User: A phenylalanine on a strand of my target, the daunorubicin/doxorubicin resistance ATP-binding protein DrrA from Bacillota, lies against two helices of my 88-residue minibinder.

The target is: MCLPLKPVLSRDRRGLPNFIDEPTAGLDVEARNHILDMLRAYMEEDEERSILITSHIASDLEQLCDDIYLIHNGTLILYEDTDVILEQYGVLKVSEDQFAGLDQDYLLKTQKTSYGYACFTNHKDYYQQNYPGIIVENGNIDELILMMTGGYQG

The starting binder is: MPPTEEEIEAILAASMSREQRIAEEEAAKNPDLSAADLEILYYAGILRQLVERTKESGVFAAIPIPPSRRSREHLRRAFEIVQEEQKQ

The two are predicted to dock like this:
Amino acid sequence: MCLPLKPVLSRDRRGLPNFIDEPTAGLDVEARNHILDMLRAYMEEDEERSILITSHIASDLEQLCDDIYLIHNGTLILYEDTDVILEQYGVLKVSEDQFAGLDQDYLLKTQKTSYGYACFTNHKDYYQQNYPGIIVENGNIDELILMMTGGYQG
Amino acid sequence: MPPTEEEIEAILAASMSREQRIAEEEAAKNPDLSAADLEILYYAGILRQLVERTKESGVFAAIPIPPSRRSREHLRRAFEIVQEEQKQ
Repeated sequence: MCLPLKPVLSRDRRGLPNFIDEPTAGLDVEARNHILDMLRAYMEEDEERSILITSHIASDLEQLCDDIYLIHNGTLILYEDTDVILEQYGVLKVSEDQFAGLDQDYLLKTQKTSYGYACFTNHKDYYQQNYPGIIVENGNIDELILMMTGGYQG
Repeated sequence: MPPTEEEIEAILAASMSREQRIAEEEAAKNPDLSAADLEILYYAGILRQLVERTKESGVFAAIPIPPSRRSREHLRRAFEIVQEEQKQ
């Protein structure tokens, strides 16, 4: 008989959501996946359930969370819906010549690279439609973190 | 070697404790707050503690799975409050 972890996850003081800090940190892949599956099952059992988790592993966040809140190096940087990040964010990989003609209005961050620039946008479709010759890659949480914190490496 | 359920439960229990307890203690100092304001204060406490922790590590994201629109709004409000504090 496989008992759910209801007592741990449903420990609720005064109706406040449970906070789970880095539940997958330091675990091997199998243990990490098991915890993610248990958390997912816990959330699926009742739509009124609420947890707040932290993680530095972007794939865990993409699989489990509706919202992303980015905190880095003592700074609250941004929040955004996971769906919006996956669907509307992207990285533009442009040469210097392409960058010179690029609309700057929807660029969240720009980083100099060996080929020119990597530009992070929350308006991926706009750039795909208006600049069909540039390389546009889909956004994800790893790229969000790297671009917004200055660590993107091409 | 798959972990036992007891091992997983212990990992989750160990992961839940400090920041939540501290935030609950700070919220308890304001017992007359509405349920909404209490939750906002709770989230702000957690965010402030994560801000302090990330100064030393140089990394990372706090992520909620809010079950309701109201709880999500409260977290976003807390984020804005703490973010504005950082600008002062």

How are mutants judged?

Advisor: Every structure and outcome here comes from computation, with no affinity measured. Each mutant is compared with the parent, the best design so far, and its mutations are kept only if it is predicted to bind better. I label target residues as such; the rest are the binder's.

User: P66, on the binder's strand, only grazes target I51, D66 and D67. Would ordering P66I give me a better binder?

Advisor: No, an equivalent one is predicted. Isoleucine rests against target S50, a small polar residue that probably offers it little to bury against.

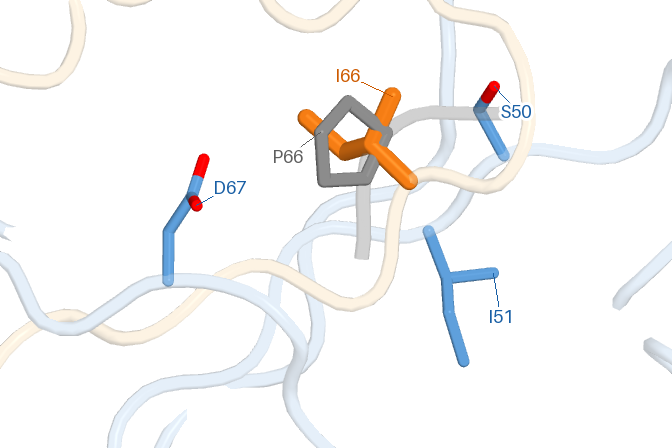
P66I, with the old side chain gray, the new one orange, and target S50, I51 and D67 blue. Here and below, any dashes link polar atoms that lie close in one sampled model; a bond that most other predictions lack is treated as absent in the text.

User: A61 skims target T54, P64 lies against target L52 and Y69, and P67 meets target S50. Do A61V, P64G and P67G together loosen the hold?

Advisor: No, the predicted hold becomes far firmer, and this mutant becomes the parent. V61 contacts target T54, and the backbones of V61, G64 and G67 hydrogen-bond to target I71, I53 and D66, respectively. The strand also shifts register, so P66 replaces I65 in the pocket of target M43, I51 and L64. Proline is rigid and lacks a backbone NH, so removing two plausibly helps the strand pair, though no single mutation can be credited.

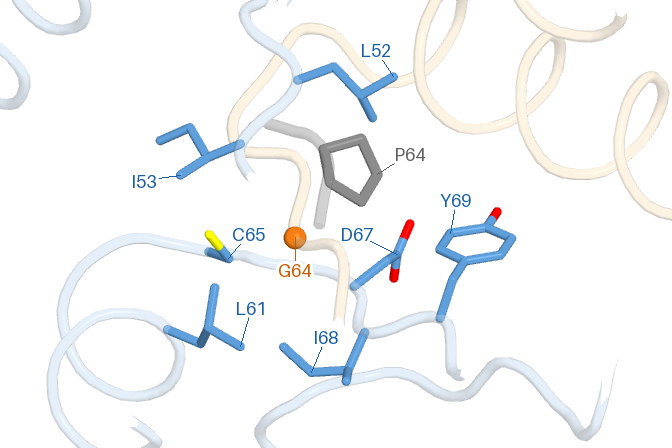
P64G among target L52, I53 and Y69.

User: E5, in the first helix, touches target L3. Does E5Q do anything to binding?

Advisor: Not really, it is predicted to be neutral. Glutamine keeps that contact and adds target M38, so the charge seems dispensable.

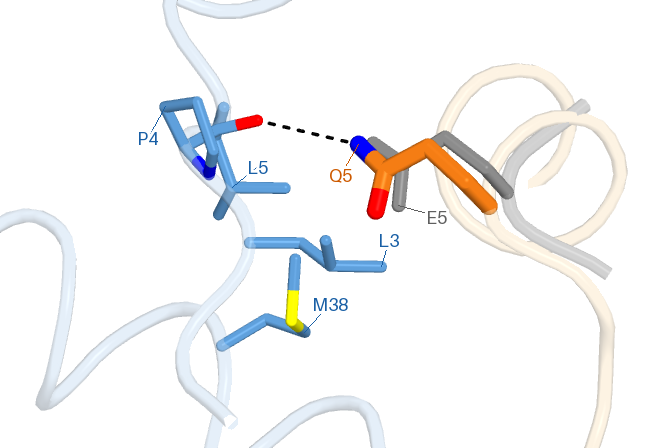
E5Q near target L3 and M38.

User: Loop residue M16 touches target V8 and N18, Y43 in the third helix covers target P17 and L52, and I65 pairs with target D66 and D67. Describe how the M16F, Y43S, I65L mutant compares with the parent.

Advisor: It is predicted to bind far more weakly. F16 and S43 hardly reach their neighbors, while L65 moves into the pocket at target M43, I51 and L64. Lost packing and a slipped strand could both contribute.

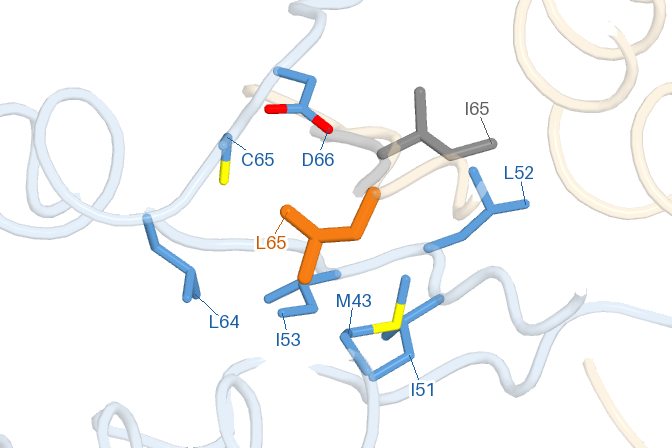
I65L with target M43, I51 and L64.

User: In the third helix, L47 brushes target I71 and R53 forms a salt bridge with target D21; P66 occupies the pocket. Would L47T, R53I and P66R give me a better binder?

Advisor: No, expect an equivalent one. T47 and I53 make no lasting contact. R66 lies against target M43 and L64 and hydrogen-bonds to the latter's backbone, its hydrocarbon stem perhaps standing in for proline.

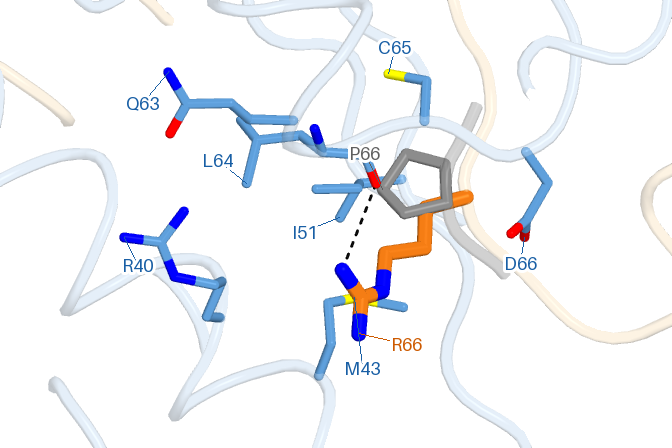
P66R beside target M43, I51 and L64.

User: P2 and A28 just reach target E30 and R14, respectively, while Y42 in the third helix rests on target L16 and P17. Do P2L, A28M and Y42R reduce the hold?

Advisor: Yes, the modelled hold is reduced. L2 meets target A31, and M28 meets target R14. R42 gains a salt bridge with target D12 but approaches the positive target R14, and S15 loses its backbone bond to target D21. Repulsion and lost pairing may outweigh the gains.

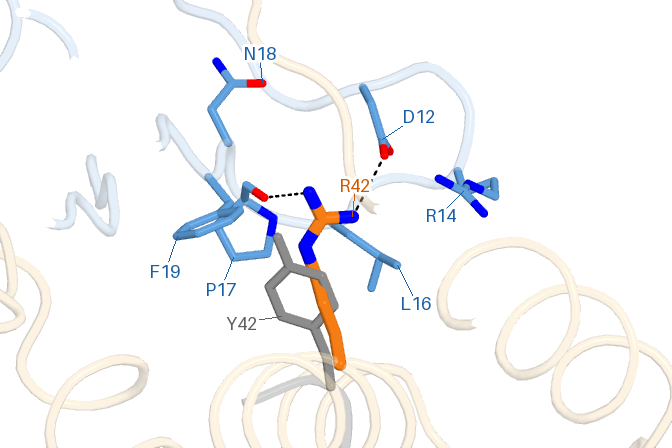
Y42R near target D12, R14, L16 and P17.

User: I11, in the first helix, contacts target L27. Does I11V change binding at all?

Advisor: Not appreciably, by prediction. Valine meets target M38 instead, so a smaller hydrophobic residue apparently suffices.

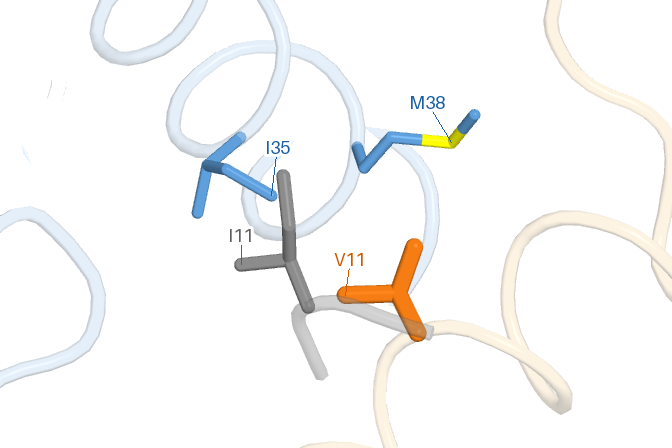
I11V near target I35 and M38, with the old binder laid onto the new pose.

User: E39 touches target P17, V51 touches target G74 and L76, and F60 on the strand nestles among target H56, L70, H72 and I145. How does the E39R, V51W, F60H mutant compare?

Advisor: Its computed binding is far weaker than the parent's. R39 bonds to the backbone of target G15, W51 trades target L76 for target T75, and H60 loses target H56. Extra bulk at 51 or a more polar ring at 60 could be responsible, but the effects are not separated.

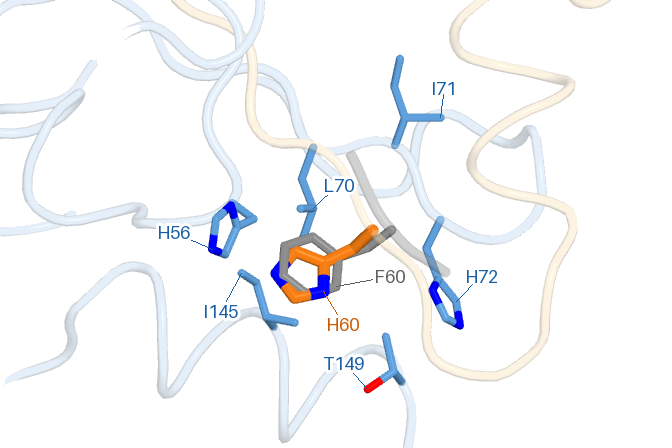
F60H among target H56, L70, H72 and I145.

User: E9 contacts target V8, L38 contacts target L16, and V59 skirts target I71, H72 and N73. Would ordering E9Q, L38Y and V59I improve on the parent?

Advisor: No, the prediction is a tie. Q9 bonds to the backbone of target P4, Y38 adds target R14, and I59 stays marginal. These contacts may be too peripheral to matter.

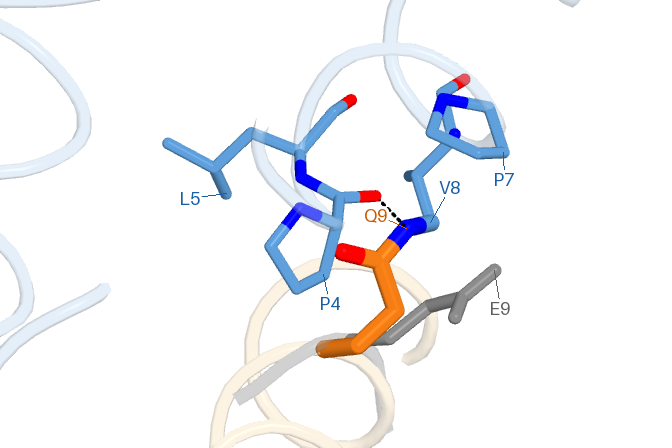
E9Q beside target P4 and V8.

User: Does V59Q, at that same lightly engaged position, weaken the hold?

Advisor: No, the predicted hold is unaffected. Q59 pairs with target N73 through its backbone, which needs no particular side chain, while R72 loses its salt bridge to target D67.

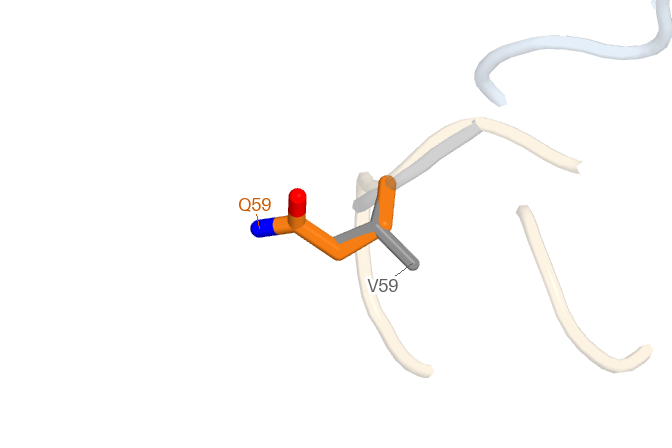
V59Q, with no target residue close enough to be drawn.

User: Q20, in the second helix, hydrogen-bonds to target N18 and F19. In the last helix, R72 forms salt bridges with target D67 and D81, and Q86 bonds to the backbone of target G74 and L76. Do Q20I, R72G and Q86L affect binding?

Advisor: Yes, they are predicted to weaken it. I20 touches target R13 and L86 still touches target L76, but all those polar links disappear, a likely cost of side chains that cannot hydrogen-bond.

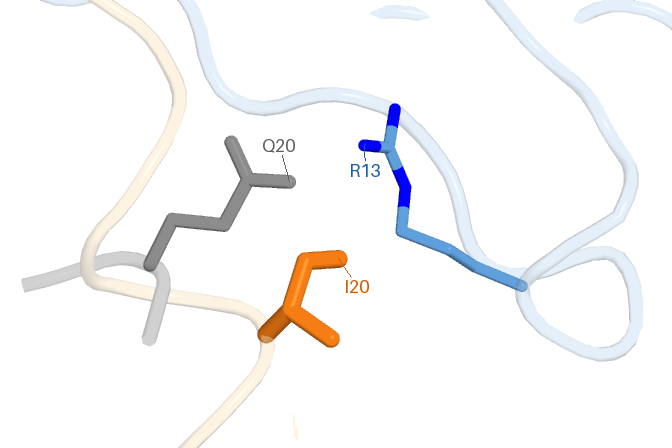
Q20I near target R13, with the old binder laid onto the new pose.

User: Y43 covers target P17 and L52. Describe how Y43S alone compares with the parent.

Advisor: It binds more weakly in the prediction. Serine scarcely reaches either residue, suggesting that the ring matters because it spans this hydrophobic patch. The earlier triple mutant containing Y43S falls further, so its other mutations probably add harm.

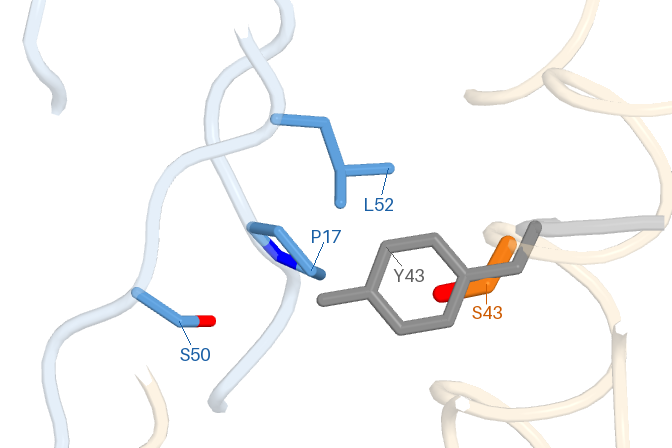
Y43S with target P17, S50 and L52.

User: Q20 bonds to target N18 and F19, R76 leans on target Y79, and F79 sits among target Y69, L76, L78 and Y79. Would Q20E, R76K and F79Y make a better binder?

Advisor: No, a worse one is expected. K76 keeps arginine's contacts, but the binder's Y79 loses target L78 and E20 loses its hydrogen bonds. Glutamate lacks glutamine's donor group, which may explain part of the drop.

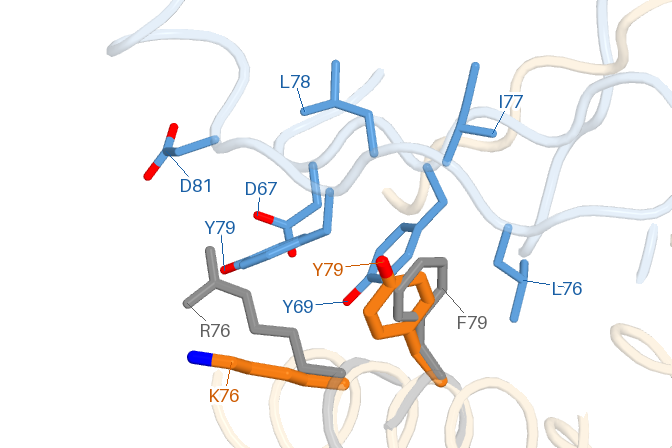
F79Y and R76K against target Y69, L76, L78 and Y79.

User: Y42 rests on target L16 and P17, I65 pairs with target D66 and D67, and loop residue S68 bonds to target R49 and S50. Do Y42S, I65K and S68K loosen the grip?

Advisor: Yes, the computed grip is looser. All three new residues make only glancing contact, so the loss of both ring packing and backbone bonds is a plausible cause.

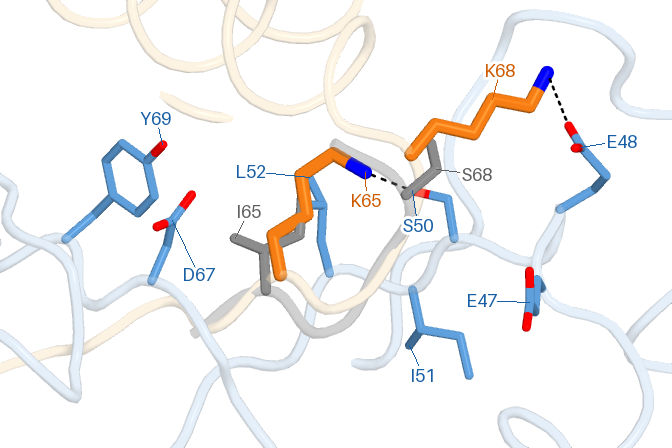
I65K and S68K near target E48, S50, I51 and D67.

User: R70, in the last helix, forms a salt bridge with target E48. Does R70K do anything?

Advisor: Not really, it is modelled as neutral. Lysine finds no stable partner, suggesting that this bridge contributes little.

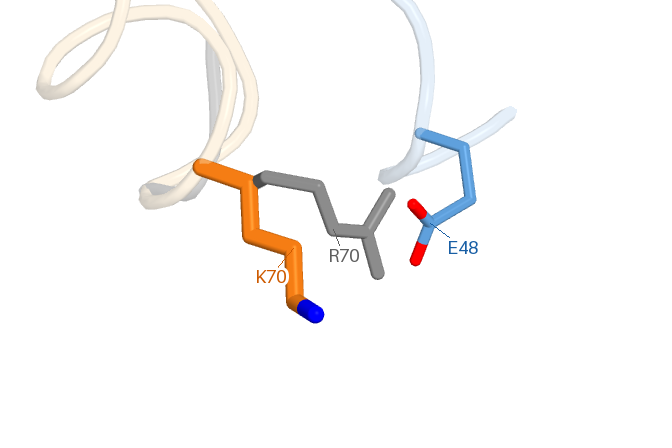
R70K with target E48.

User: M16 touches target V8 and N18, S17 touches target F19, and I63 lies across target L52, Y69 and I71. How does the M16W, S17I, I63F mutant compare?

Advisor: Predicted binding is weaker than the parent's. W16 reaches target R11 and D12, and F63 adds target I53 and T54, but I17 disengages and the first helix loses target L27 and H34. The larger residues may displace other parts of the binder.

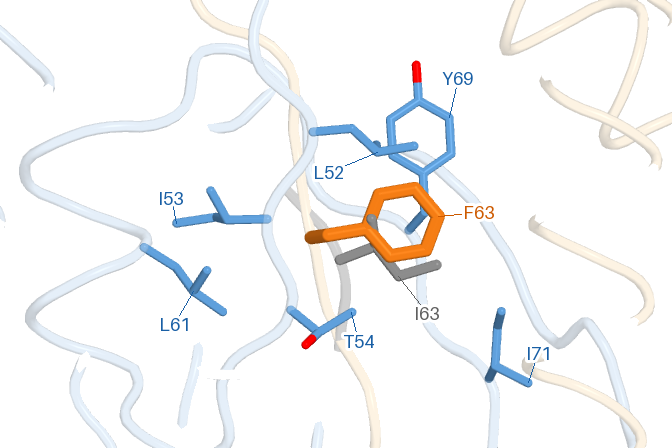
I63F among target L52, I53, T54, Y69 and I71.

User: P66 now sits against target M43, I51, I53, L64 and C65. Would ordering P66I on this parent give me a better binder?

Advisor: Yes, a better one is predicted, and it becomes the parent. I66 contacts target M43, L64 and C65 and keeps the backbone bond to target I51. It gains no partners, so contacts alone don't explain the improvement. Isoleucine probably suits a strand in a hydrophobic pocket, which this position does not occupy in the starting design, where the same mutation is neutral.

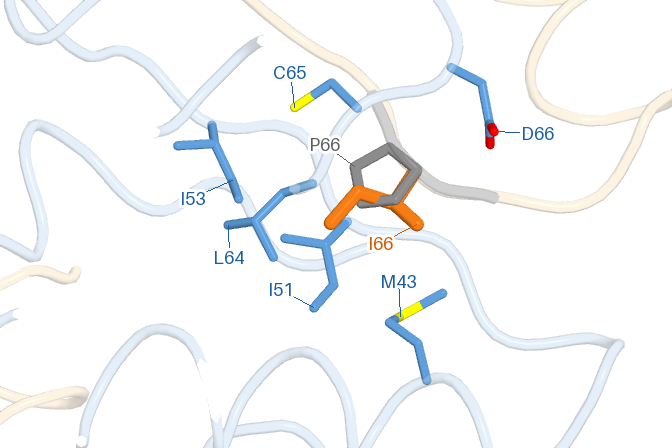
P66I with target M43, I51, L64 and C65.

User: Loop residue E56 grazes target N73, A62 pairs with target S55, and L75 touches target L52 and Y69. Do E56D, A62V and L75F reduce the hold?

Advisor: No, the expected hold is about the same. D56 bonds to target N73, V62 adds target L61 and I145, and F75 keeps leucine's partners. Losses at V51 and T54 may offset the gains.

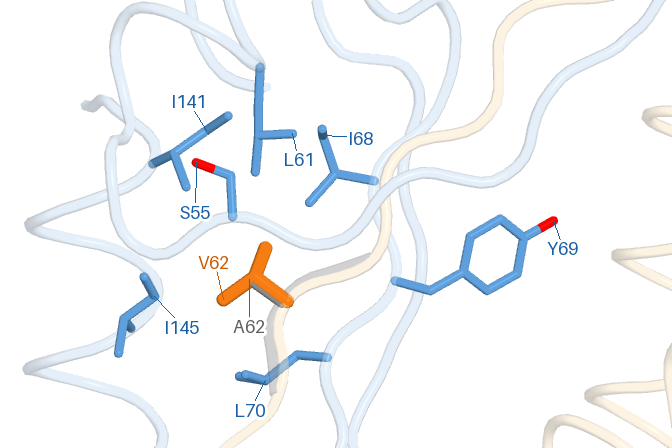
A62V near target S55, L61 and I145.

User: Which design is best overall?

Advisor: The one carrying A61V, P64G, P66I and P67G, which has a confidently modelled interface and is predicted to bind far better than the start.

Its sequence is: MPPTEEEIEAILAASMSREQRIAEEEAAKNPDLSAADLEILYYAGILRQLVERTKESGVFVAIGIIGSRRSREHLRRAFEIVQEEQKQ

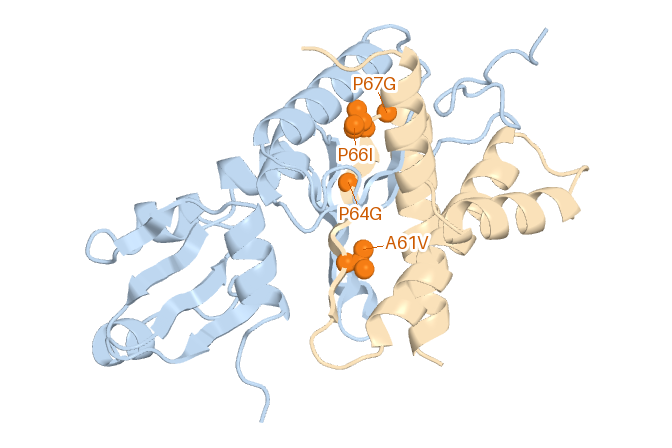
The whole final complex, with the target pale blue, the binder pale orange and the side chains that differ from the start as orange spheres.

User: What does this target want from a binder?

Advisor: The predictions favor a strand, spanning positions 59 to 66, that pairs with target I51, I53 and S55 on one side and target D67, Y69 and I71 on the other. It does best with valine at 61 and glycines at 64 and 67, taken as a set, and isoleucine at 66 against target M43 and L64. They also favor a large ring at 43, over target P17 and L52.

Combined mutations suggest, less firmly, keeping aromatic Y42, F60 and F79, isoleucine at 63 and 65, the hydrogen-bonding amides of Q20 and Q86, and positive R72 beside target D67 and D81. Positions 5, 11, 59 and 70 tolerate the substitutions tried. The predictions argue against prolines in the pairing strand, shrinking the interface tyrosines to serine, and adding bulk at 16, 51 or 63 merely to touch more of the target.